Interviewer: The surface under the binder is a greasy patch with charged edges: leucines, an isoleucine and a proline on helices, a phenylalanine on a strand, and a loop offering an asparagine and another phenylalanine. It belongs to the ArnR1-like winged helix-turn-helix domain-containing protein from Sulfodiicoccus acidiphilus, whose fold is best known for binding DNA. The binder is a nanobody, a single antibody domain that makes contact mostly through three variable loops, CDR1 to CDR3.
Target sequence: MRMLNKRELAIYLELRRKFGYLPFNIGDALSHMRPYFSPKVVLSVLRYLIKSGLVSEIDNFTFKLNDLEDYLFIDVVYPYLLRKASLRRRSQR
Starting nanobody, the first reference: QVQLQESGGGLVQPGGSLRLSCAASGTTKPLNLMGWYRQAPGKERELVASIIYDEWIKYAESVEGRFTISRDNVKNTLYLQMNSLKPEDTAMYYCRDVDTDSWGQGTQVTVSS

Predicted complex (target, then binder):
Amino acid sequence: MRMLNKRELAIYLELRRKFGYLPFNIGDALSHMRPYFSPKVVLSVLRYLIKSGLVSEIDNFTFKLNDLEDYLFIDVVYPYLLRKASLRRRSQR
Amino acid sequence: QVQLQESGGGLVQPGGSLRLSCAASGTTKPLNLMGWYRQAPGKERELVASIIYDEWIKYAESVEGRFTISRDNVKNTLYLQMNSLKPEDTAMYYCRDVDTDSWGQGTQVTVSS
Repeated sequence: MRMLNKRELAIYLELRRKFGYLPFNIGDALSHMRPYFSPKVVLSVLRYLIKSGLVSEIDNFTFKLNDLEDYLFIDVVYPYLLRKASLRRRSQR
Repeated sequence: QVQLQESGGGLVQPGGSLRLSCAASGTTKPLNLMGWYRQAPGKERELVASIIYDEWIKYAESVEGRFTISRDNVKNTLYLQMNSLKPEDTAMYYCRDVDTDSWGQGTQVTVSS
């Protein structure tokens, strides 16, 4: 799974600032983001955030955010550290 | 206040088709966040199909492949094309504008074996 780009991170963090980890209505999210991004852009990013596990769909109109730190550790940090540990074992032979 | 009026329901045999319409009045805004719901006797109201702008269109598993939601922004009308109807589809069907949490009065669909 790839790192979030700047737009994806900005949308995630701004939605987290507004709604926390509480359920939110998609209309409220699109309205909140309207000064920055079109509904098409926000929905495209949300689709990726759902795929990546950073957003959960409760129903067709209701969503919630998941913890970004957990995502980073599971999909980015831990795989990287495991690979580094494997390389060190090989070089120490 | 948005007023929603469903039409197009009726009695149909299994395997038949119906096209539901939901006309919106009292607004000039596009119907961007809309859903079709249904409620059978003795059951809870359930979401059947939803449309979020032209980007997200979703269906309940029980109707996927048979029902199609669409919208005409010029006529300010939401549609539900229902094909291959089954007795289990018998219910009162409602449209909803999610932005205003407005509901229509409903239109009855009866699929009799």
How does it sit on that patch?

Designer: Both chains are numbered sequentially from their first residue. Everything here, structures and outcomes alike, comes from a structure prediction model; no assay has measured binding. In the modelled complex, CDR2 does most of the work. The binder's Trp56 covers the target's Leu43, Leu46, Arg47, Ile50 and Phe63, while Tyr53 lies on Leu30, Pro39 and Leu43. Ile52 meets Leu43 and Phe61. At the polar edge, Ser50 hydrogen-bonds to Asn60 and Lys58 forms a salt bridge with Glu57. Framework Leu47 and CDR3's Val98 also rest on Phe61.

Interviewer: The first step is Ile52Leu/Glu55Leu/Arg96Ser. What did those residues touch?

Designer: Ile52 packs against the target's Leu43 and Phe61. Glu55 lies along Lys40 and Leu43, and its backbone hydrogen-bonds to Arg47. Arg96, in CDR3, only grazes Phe61. Predicted affinity is far lower, so the reference stays. The model gives no trustworthy placement for the new side chains, and with three substitutions together the blame can't be assigned.

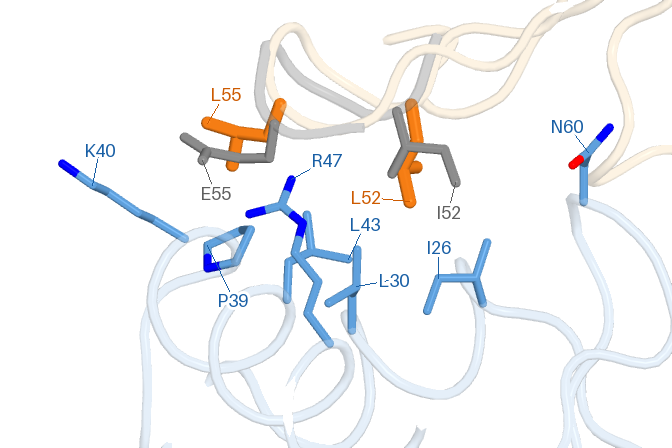
Ile52Leu and Glu55Leu near target residues Leu43, Lys40 and Arg47, with the old side chains gray, the new ones orange and the target's residues blue. Only one of the repeated predictions is pictured each time, with dashes for its possible hydrogen bonds; the text goes by what most predictions agree on, which may be fewer bonds.

Interviewer: Next, Ser50His/Ile52Leu/Tyr53Phe on the same reference?

Designer: Ser50 holds Asn60 by a hydrogen bond and also touches Phe61; Ile52 and Tyr53 cover the greasy helix residues described above. The triple variant underperforms by a wide margin in silico and is dropped. No reliable new contacts emerge. Histidine is much larger than serine, which may crowd the spot beside Asn60, but the other two substitutions could share the fault.

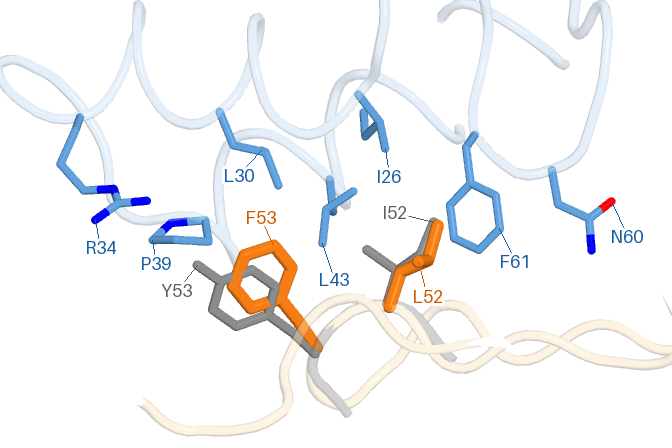
Tyr53Phe and Ile52Leu, laid onto the earlier design's pose, near target residues Leu30, Pro39, Leu43 and Phe61.

Interviewer: Then Leu33Tyr/Lys58Met, one change in CDR1 and one in CDR2?

Designer: Leu33 just brushes the target's Gly27. Lys58 pairs with Glu57 and rests on Asn60. Against the reference, predicted affinity falls a long way, and neither substitution is kept. The new pose is too uncertain to read. Methionine has no charge to offer Glu57, a plausible part of the loss, though the larger tyrosine at 33 may matter too.

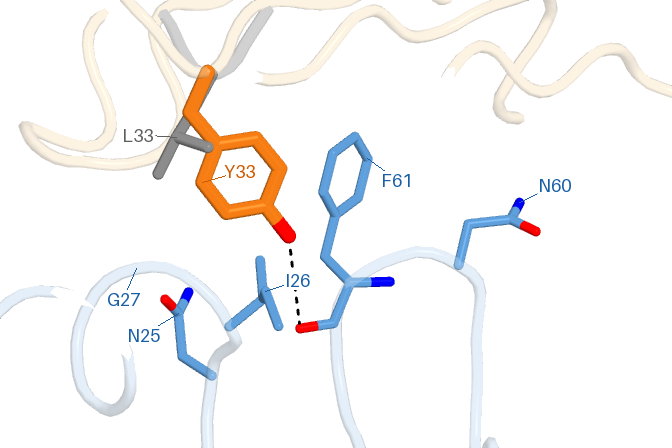
Leu33Tyr near target residues Ile26, Gly27 and Phe61.

Interviewer: Ser50Asn comes alone. Serine and asparagine are both polar; does that matter here?

Designer: Ser50 is the residue bonded to the target's Asn60 and resting on Phe61. With this single substitution, predicted affinity is again far lower, and serine stays in the reference. The model offers no dependable pose for Asn50. Since asparagine is also polar, polarity alone seems not to be enough; its larger size is a likely problem.

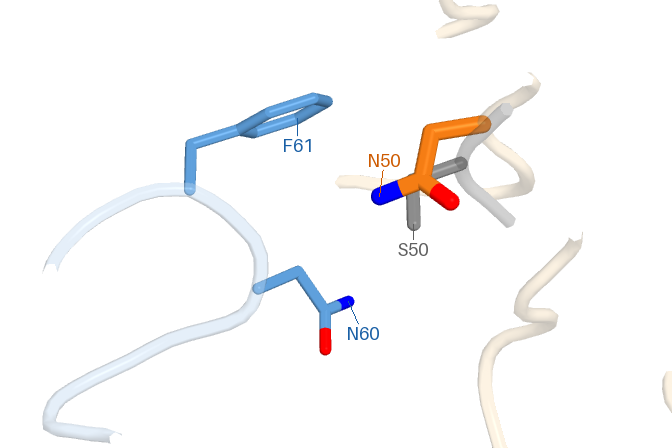
Ser50Asn near target residues Asn60 and Phe61.

Interviewer: Asp99Leu, in CDR3, is another single substitution. What is at stake?

Designer: Very little direct contact: Asp99 only skims the target's Gly27. Even so, the variant is predicted to bind far more weakly than the reference, which is unchanged. No clear pose replaces the old one. The slight contact doesn't explain so large a drop; losing the negative charge may disturb the loop itself, but that is a guess.

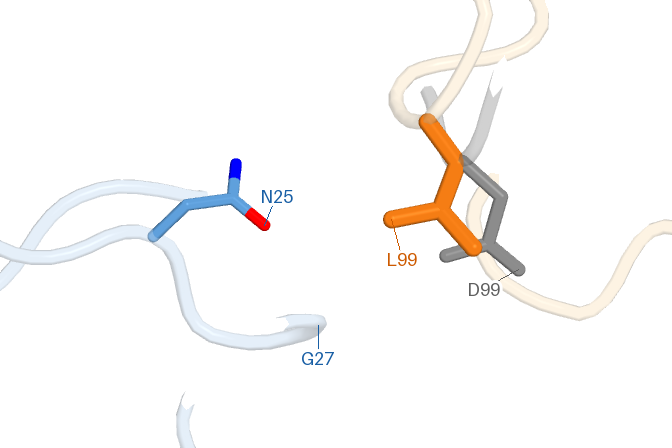
Asp99Leu near target residues Asn25 and Gly27.

Interviewer: Tyr53Glu/Lys58Tyr is next, both in CDR2.

Designer: Tyr53 spreads over the target's Leu30, Pro39 and Leu43, while Lys58 keeps its salt bridge with Glu57. The pair underperforms in silico, plainly though not as severely as the steps so far, and the reference holds. Its contacts can't be read with confidence. A charged glutamate suits a greasy surface poorly, and tyrosine can't replace lysine's charge; either could be the cause.

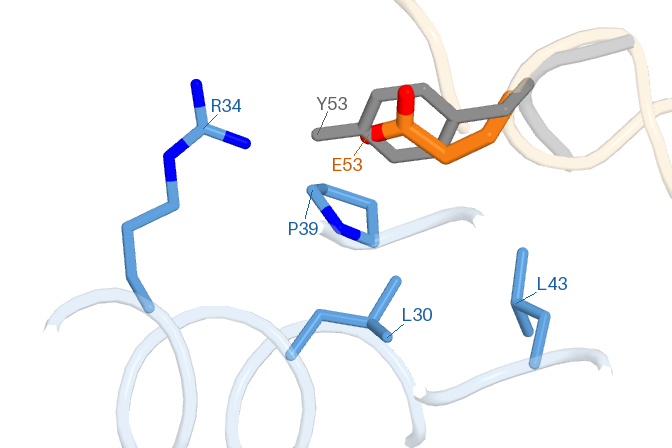
Tyr53Glu near target residues Leu30, Pro39 and Leu43.

Interviewer: Arg96Ser returns, this time without company. How does it fare?

Designer: Arg96 has only a marginal contact with the target's Phe61. On its own, the substitution sends predicted affinity far down, so arginine stays. The model finds no settled pose. This also recasts the first step, where the same substitution could account for much of the loss. The contacts don't say why; serine is smaller and uncharged, and the arginine may support the binder's own loop.

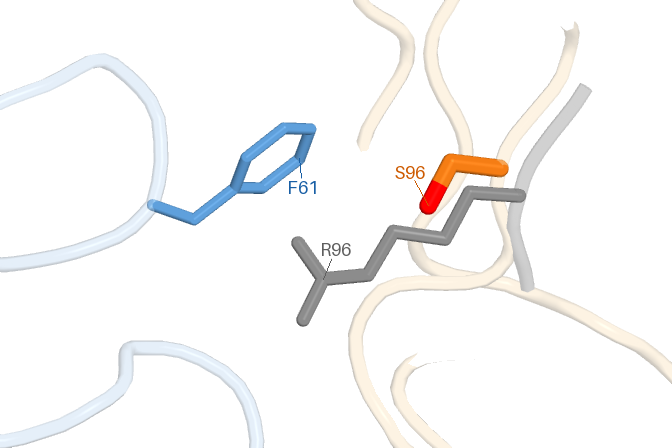
Arg96Ser near target residue Phe61.

Interviewer: Glu55Val/Trp56Phe changes two neighbours at the centre of CDR2. What do they hold beforehand?

Designer: Glu55 touches Lys40 and Leu43 and reaches Arg47 through its backbone. Trp56 covers Leu43, Leu46, Arg47, Ile50 and Phe63. The double variant outperforms the reference in silico, and both substitutions carry forward. Val55 gives up Lys40 but keeps Leu43 and the backbone hydrogen bond; Phe56 keeps all five of tryptophan's partners. A nonpolar valine probably suits Leu43 better than a charged glutamate, though the two effects aren't separated.

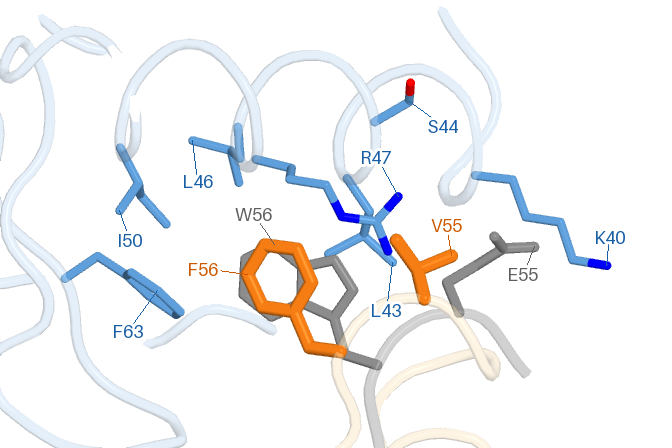
Trp56Phe and Glu55Val near target residues Lys40, Leu43, Arg47, Ile50 and Phe63.

Interviewer: On that new reference, Met34Val/Val98Leu/Asp99Asn?

Designer: Met34 and Asp99 touch the target only lightly, at Phe61 and Gly27 respectively, whereas Val98 rests firmly on Phe61. Predicted affinity is much lower with the trio, and none of it is retained. The new placements are unreliable. Asp99 already looked sensitive when leucine replaced it, and asparagine also removes its charge, but this step can't isolate that effect.

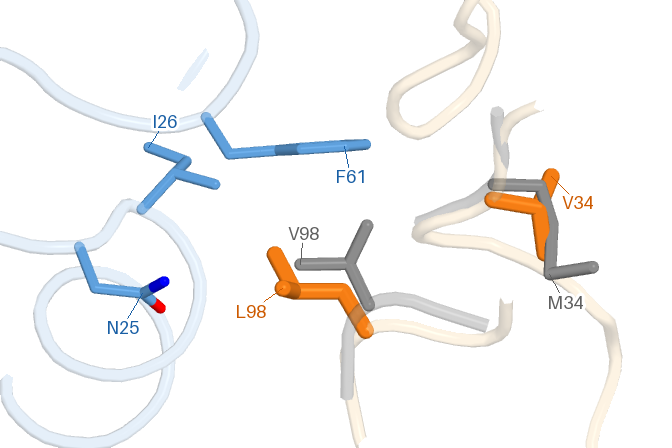
Val98Leu and Met34Val near target residues Ile26 and Phe61.

Interviewer: Met34Ala trims one CDR1 side chain. Is its contact worth anything?

Designer: Met34 merely brushes Phe61. Predicted affinity is essentially unchanged, so the reference keeps methionine for now. Ala34 still grazes Phe61, which suggests that the longer side chain adds little at this edge.

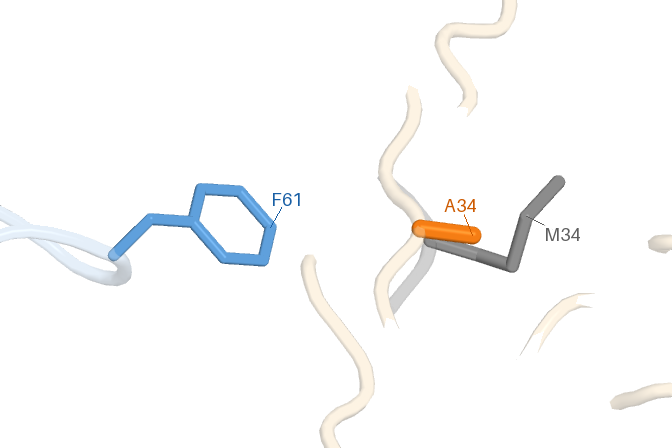
Met34Ala near target residue Phe61.

Interviewer: The same Met34Ala now comes with Ile51Val and Asp101Asn. What did the two newcomers touch?

Designer: Neither Ile51 nor Asp101 has a steady contact with the target. Together, Met34Ala/Ile51Val/Asp101Asn give a higher predicted affinity, and all three join the reference. Val51 now lightly touches Phe61, and Ile52 gains Phe63, while Phe56 lets go of Leu46 and Phe63. Because Met34Ala alone was neutral, the gain probably needs one or both of the others, or the combination. The contacts don't settle which.

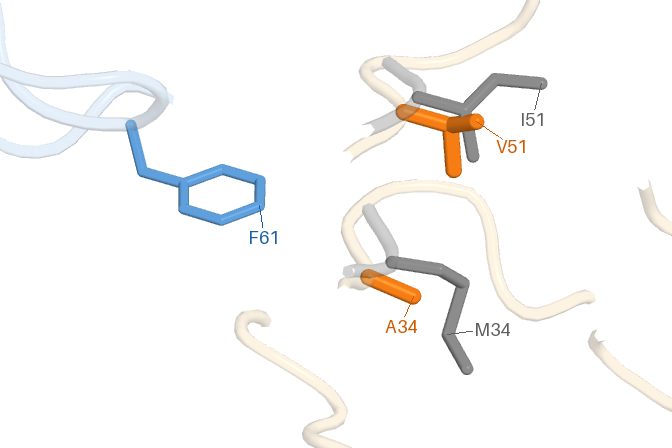
Met34Ala and Ile51Val near target residue Phe61.

Interviewer: Leu33Asp/Tyr53His is tested against this updated reference. What do those positions hold now?

Designer: Leu33 now packs against the target's Ile26, and Tyr53 reaches Lys40 as well as Leu30, Pro39 and Leu43. The pair is predicted to bind far less well, and both residues stay as they were. No confident contacts can be listed. A charged aspartate facing Ile26 is a likely mismatch, but the histidine may contribute.

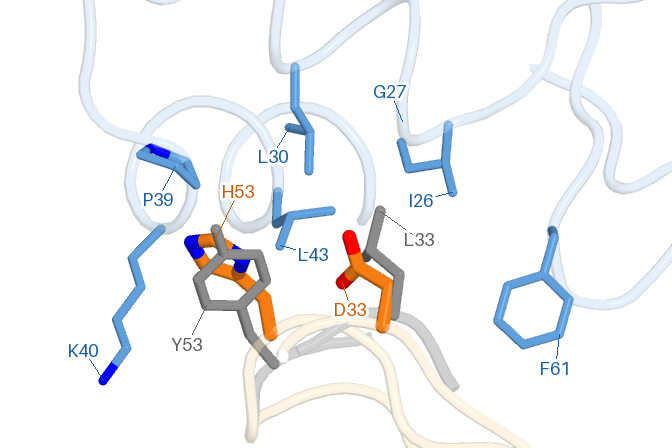
Tyr53His and Leu33Asp, laid onto the earlier design's pose, near target residues Ile26, Leu30, Pro39, Lys40 and Leu43.

Interviewer: Leu33Asn/Val55Tyr/Phe56Trp brings tryptophan back at 56. What would it replace?

Designer: Phe56 currently lies on Leu43, Arg47 and Ile50. Val55 touches Leu43 and bonds to Arg47 through its backbone, and Leu33 covers Ile26. The triple variant underperforms the reference in silico and isn't adopted. Trp56 does regain Leu46 and Phe63, but Tyr55 loses the backbone bond to Arg47 while gaining Lys40, and Asn33 makes only faint contacts. Ile52 also loses Phe63, and Tyr53 loses Leu43. Polar asparagine is probably a poor match for Ile26, though the blame remains shared.

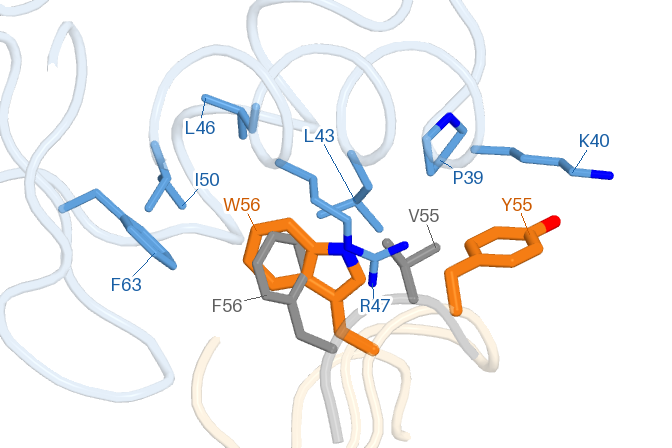
Phe56Trp and Val55Tyr near target residues Lys40, Leu43, Leu46, Arg47, Ile50 and Phe63.

Interviewer: Gly35Met/Val51Lys/Val98Thr gathers three positions around the target's Phe61.

Designer: Gly35 and Val51 touch that phenylalanine lightly, and Val98 packs against it. Predicted affinity drops steeply, leaving the reference intact. The model can't place the new side chains convincingly. Methionine adds bulk, lysine adds charge and threonine adds polarity near an aromatic ring; any of these could hurt.

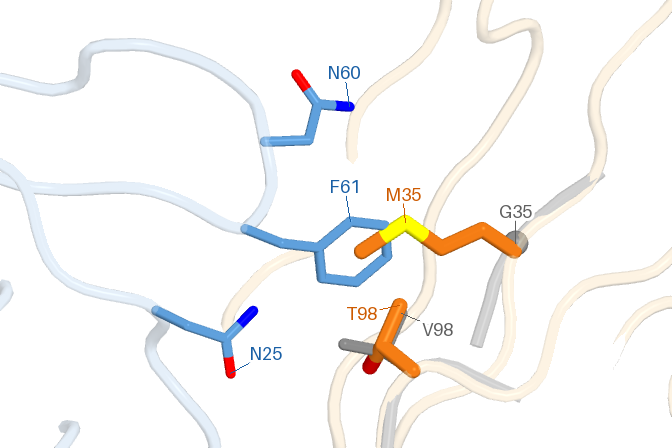
Val98Thr and Gly35Met, laid onto the earlier design's pose, near target residues Asn60 and Phe61.

Interviewer: Leu33Ile is a subtle swap: same size, different branching. Does the target notice?

Designer: Leu33 packs against Ile26. With isoleucine, predicted affinity is higher, and this single substitution enters the reference. Ile33 keeps Ile26 and adds Phe61. The likely reason is that its shape lets a nonpolar side chain of the same size meet both greasy residues.

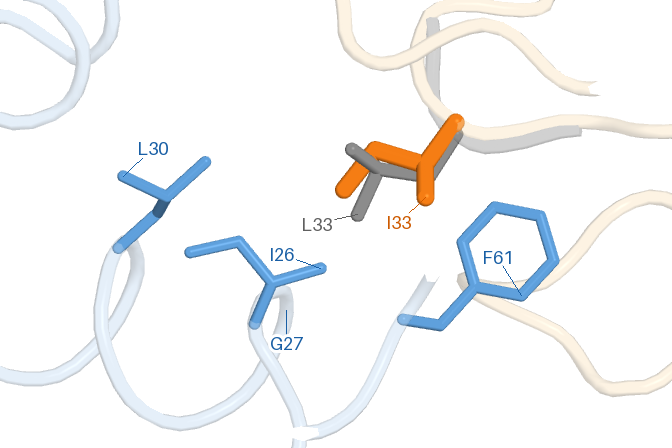
Leu33Ile near target residues Ile26 and Phe61.

Interviewer: Ile52Val/Tyr53Met also stays nonpolar, or nearly so. What do the old residues cover?

Designer: Ile52 now touches Ile26, Leu43, Phe61 and Phe63; Tyr53 covers Leu30, Pro39, Lys40 and Leu43. The double variant has a lower predicted affinity, and the reference keeps both originals. Val52 loses Phe63 and Met53 loses Leu30, while Phe56 trades Leu43 for Phe63. The smaller valine probably fills less of the patch, but methionine's part can't be separated.

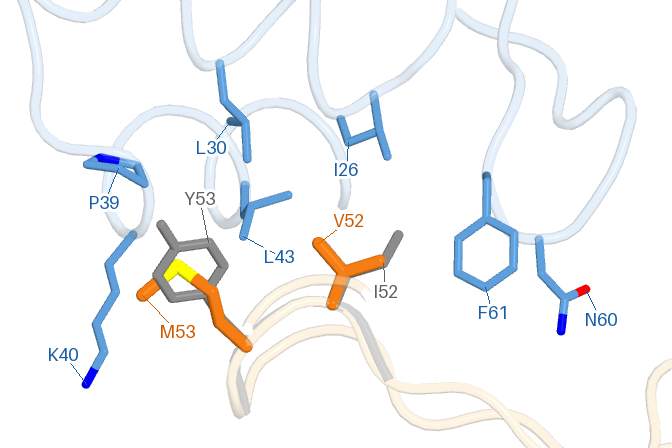
Ile52Val and Tyr53Met near target residues Ile26, Leu30, Pro39, Lys40, Leu43 and Phe61.

Interviewer: Gly35Asp puts a side chain where there was none. What surrounds it?

Designer: Gly35 lightly touches the target's Phe61. This lone substitution is predicted to weaken binding greatly, so glycine remains. No dependable pose is found. Aspartate brings both bulk and charge to a spot that held neither, and either could be unwelcome.

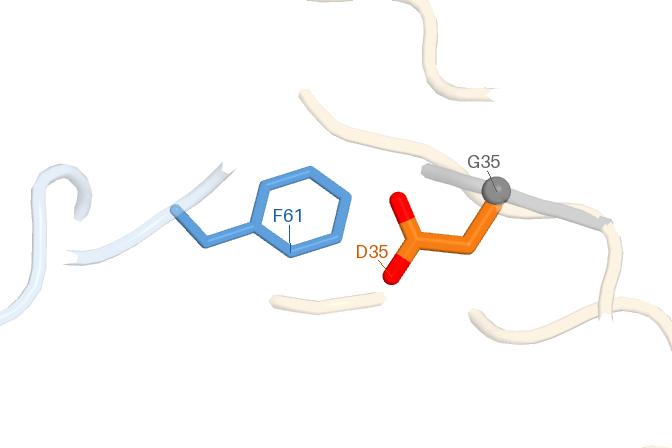
Gly35Asp near target residue Phe61.

Interviewer: And Ile33Phe/Phe56Tyr, with an aromatic residue at both positions?

Designer: Ile33 sits on Ile26 and Phe61, and Phe56 on Leu43, Arg47 and Ile50. The pair falls far behind the reference in silico, and neither change is accepted. Its contacts are too uncertain to describe. Phenylalanine may be too large at 33, while tyrosine adds a polar group at 56; the step doesn't separate them.

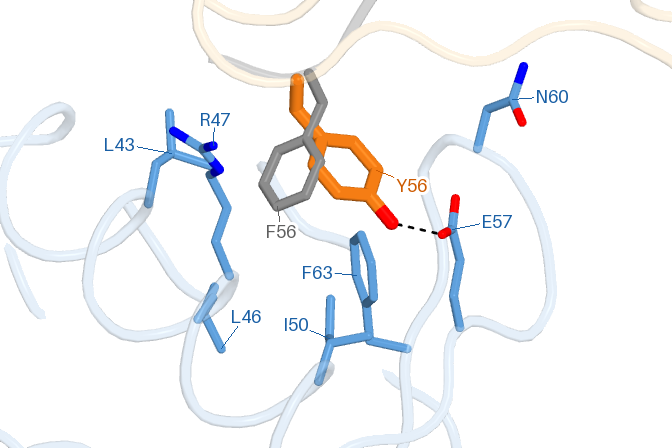
Phe56Tyr near target residues Leu43, Arg47, Ile50 and Phe63.

Interviewer: Which design stands as the overall best?

Designer: The reference after Leu33Ile. It carries Leu33Ile, Met34Ala, Ile51Val, Glu55Val, Trp56Phe and Asp101Asn, and its predicted affinity is far higher than the starting design's.
Final nanobody: QVQLQESGGGLVQPGGSLRLSCAASGTTKPLNIAGWYRQAPGKERELVASVIYDVFIKYAESVEGRFTISRDNVKNTLYLQMNSLKPEDTAMYYCRDVDTNSWGQGTQVTVSS

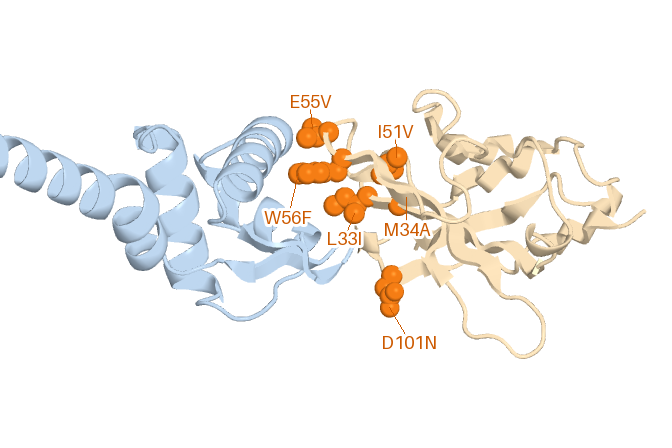
The whole final complex, with the target pale blue, the binder pale orange and the side chains that differ from the start shown as orange spheres.

Interviewer: What does this target want from a binder?

Designer: The predictions favor a greasy, closely fitted CDR2 with a polar edge. At 52, isoleucine serves Ile26, Leu43, Phe61 and Phe63; leucine and valine appear only in weaker combinations. Tyr53 spans Leu30, Pro39, Lys40 and Leu43, and every variant containing a replacement does worse, though never in isolation. Valine at 55 and phenylalanine at 56 arrive together in a better design, so their shares are unknown. Beside them, Asp54 forms a salt bridge with Lys40 in the final model.

At the polar edge, the predictions favor small Ser50 for Asn60, with asparagine alone costing a great deal, and positively charged Lys58 for Glu57, though its replacements were never tested alone. In CDR1, position 33 favors a compact, nonpolar side chain against Ile26 and Phe61. Isoleucine helps by itself; polar, charged and aromatic choices occur only in weaker combinations. Position 34 tolerates alanine, while 35 is best left as glycine.

In CDR3, Val98 covers Phe61, and both combinations that replace it lose. Arg96 and Asp99 deserve caution: each barely meets the target, yet a single substitution at either is predicted to be very costly. A short contact list doesn't make a residue expendable. What to avoid, then, is bulk at 35 and 50, charge facing the greasy patch, and casual changes to the residues that may hold the loops in shape.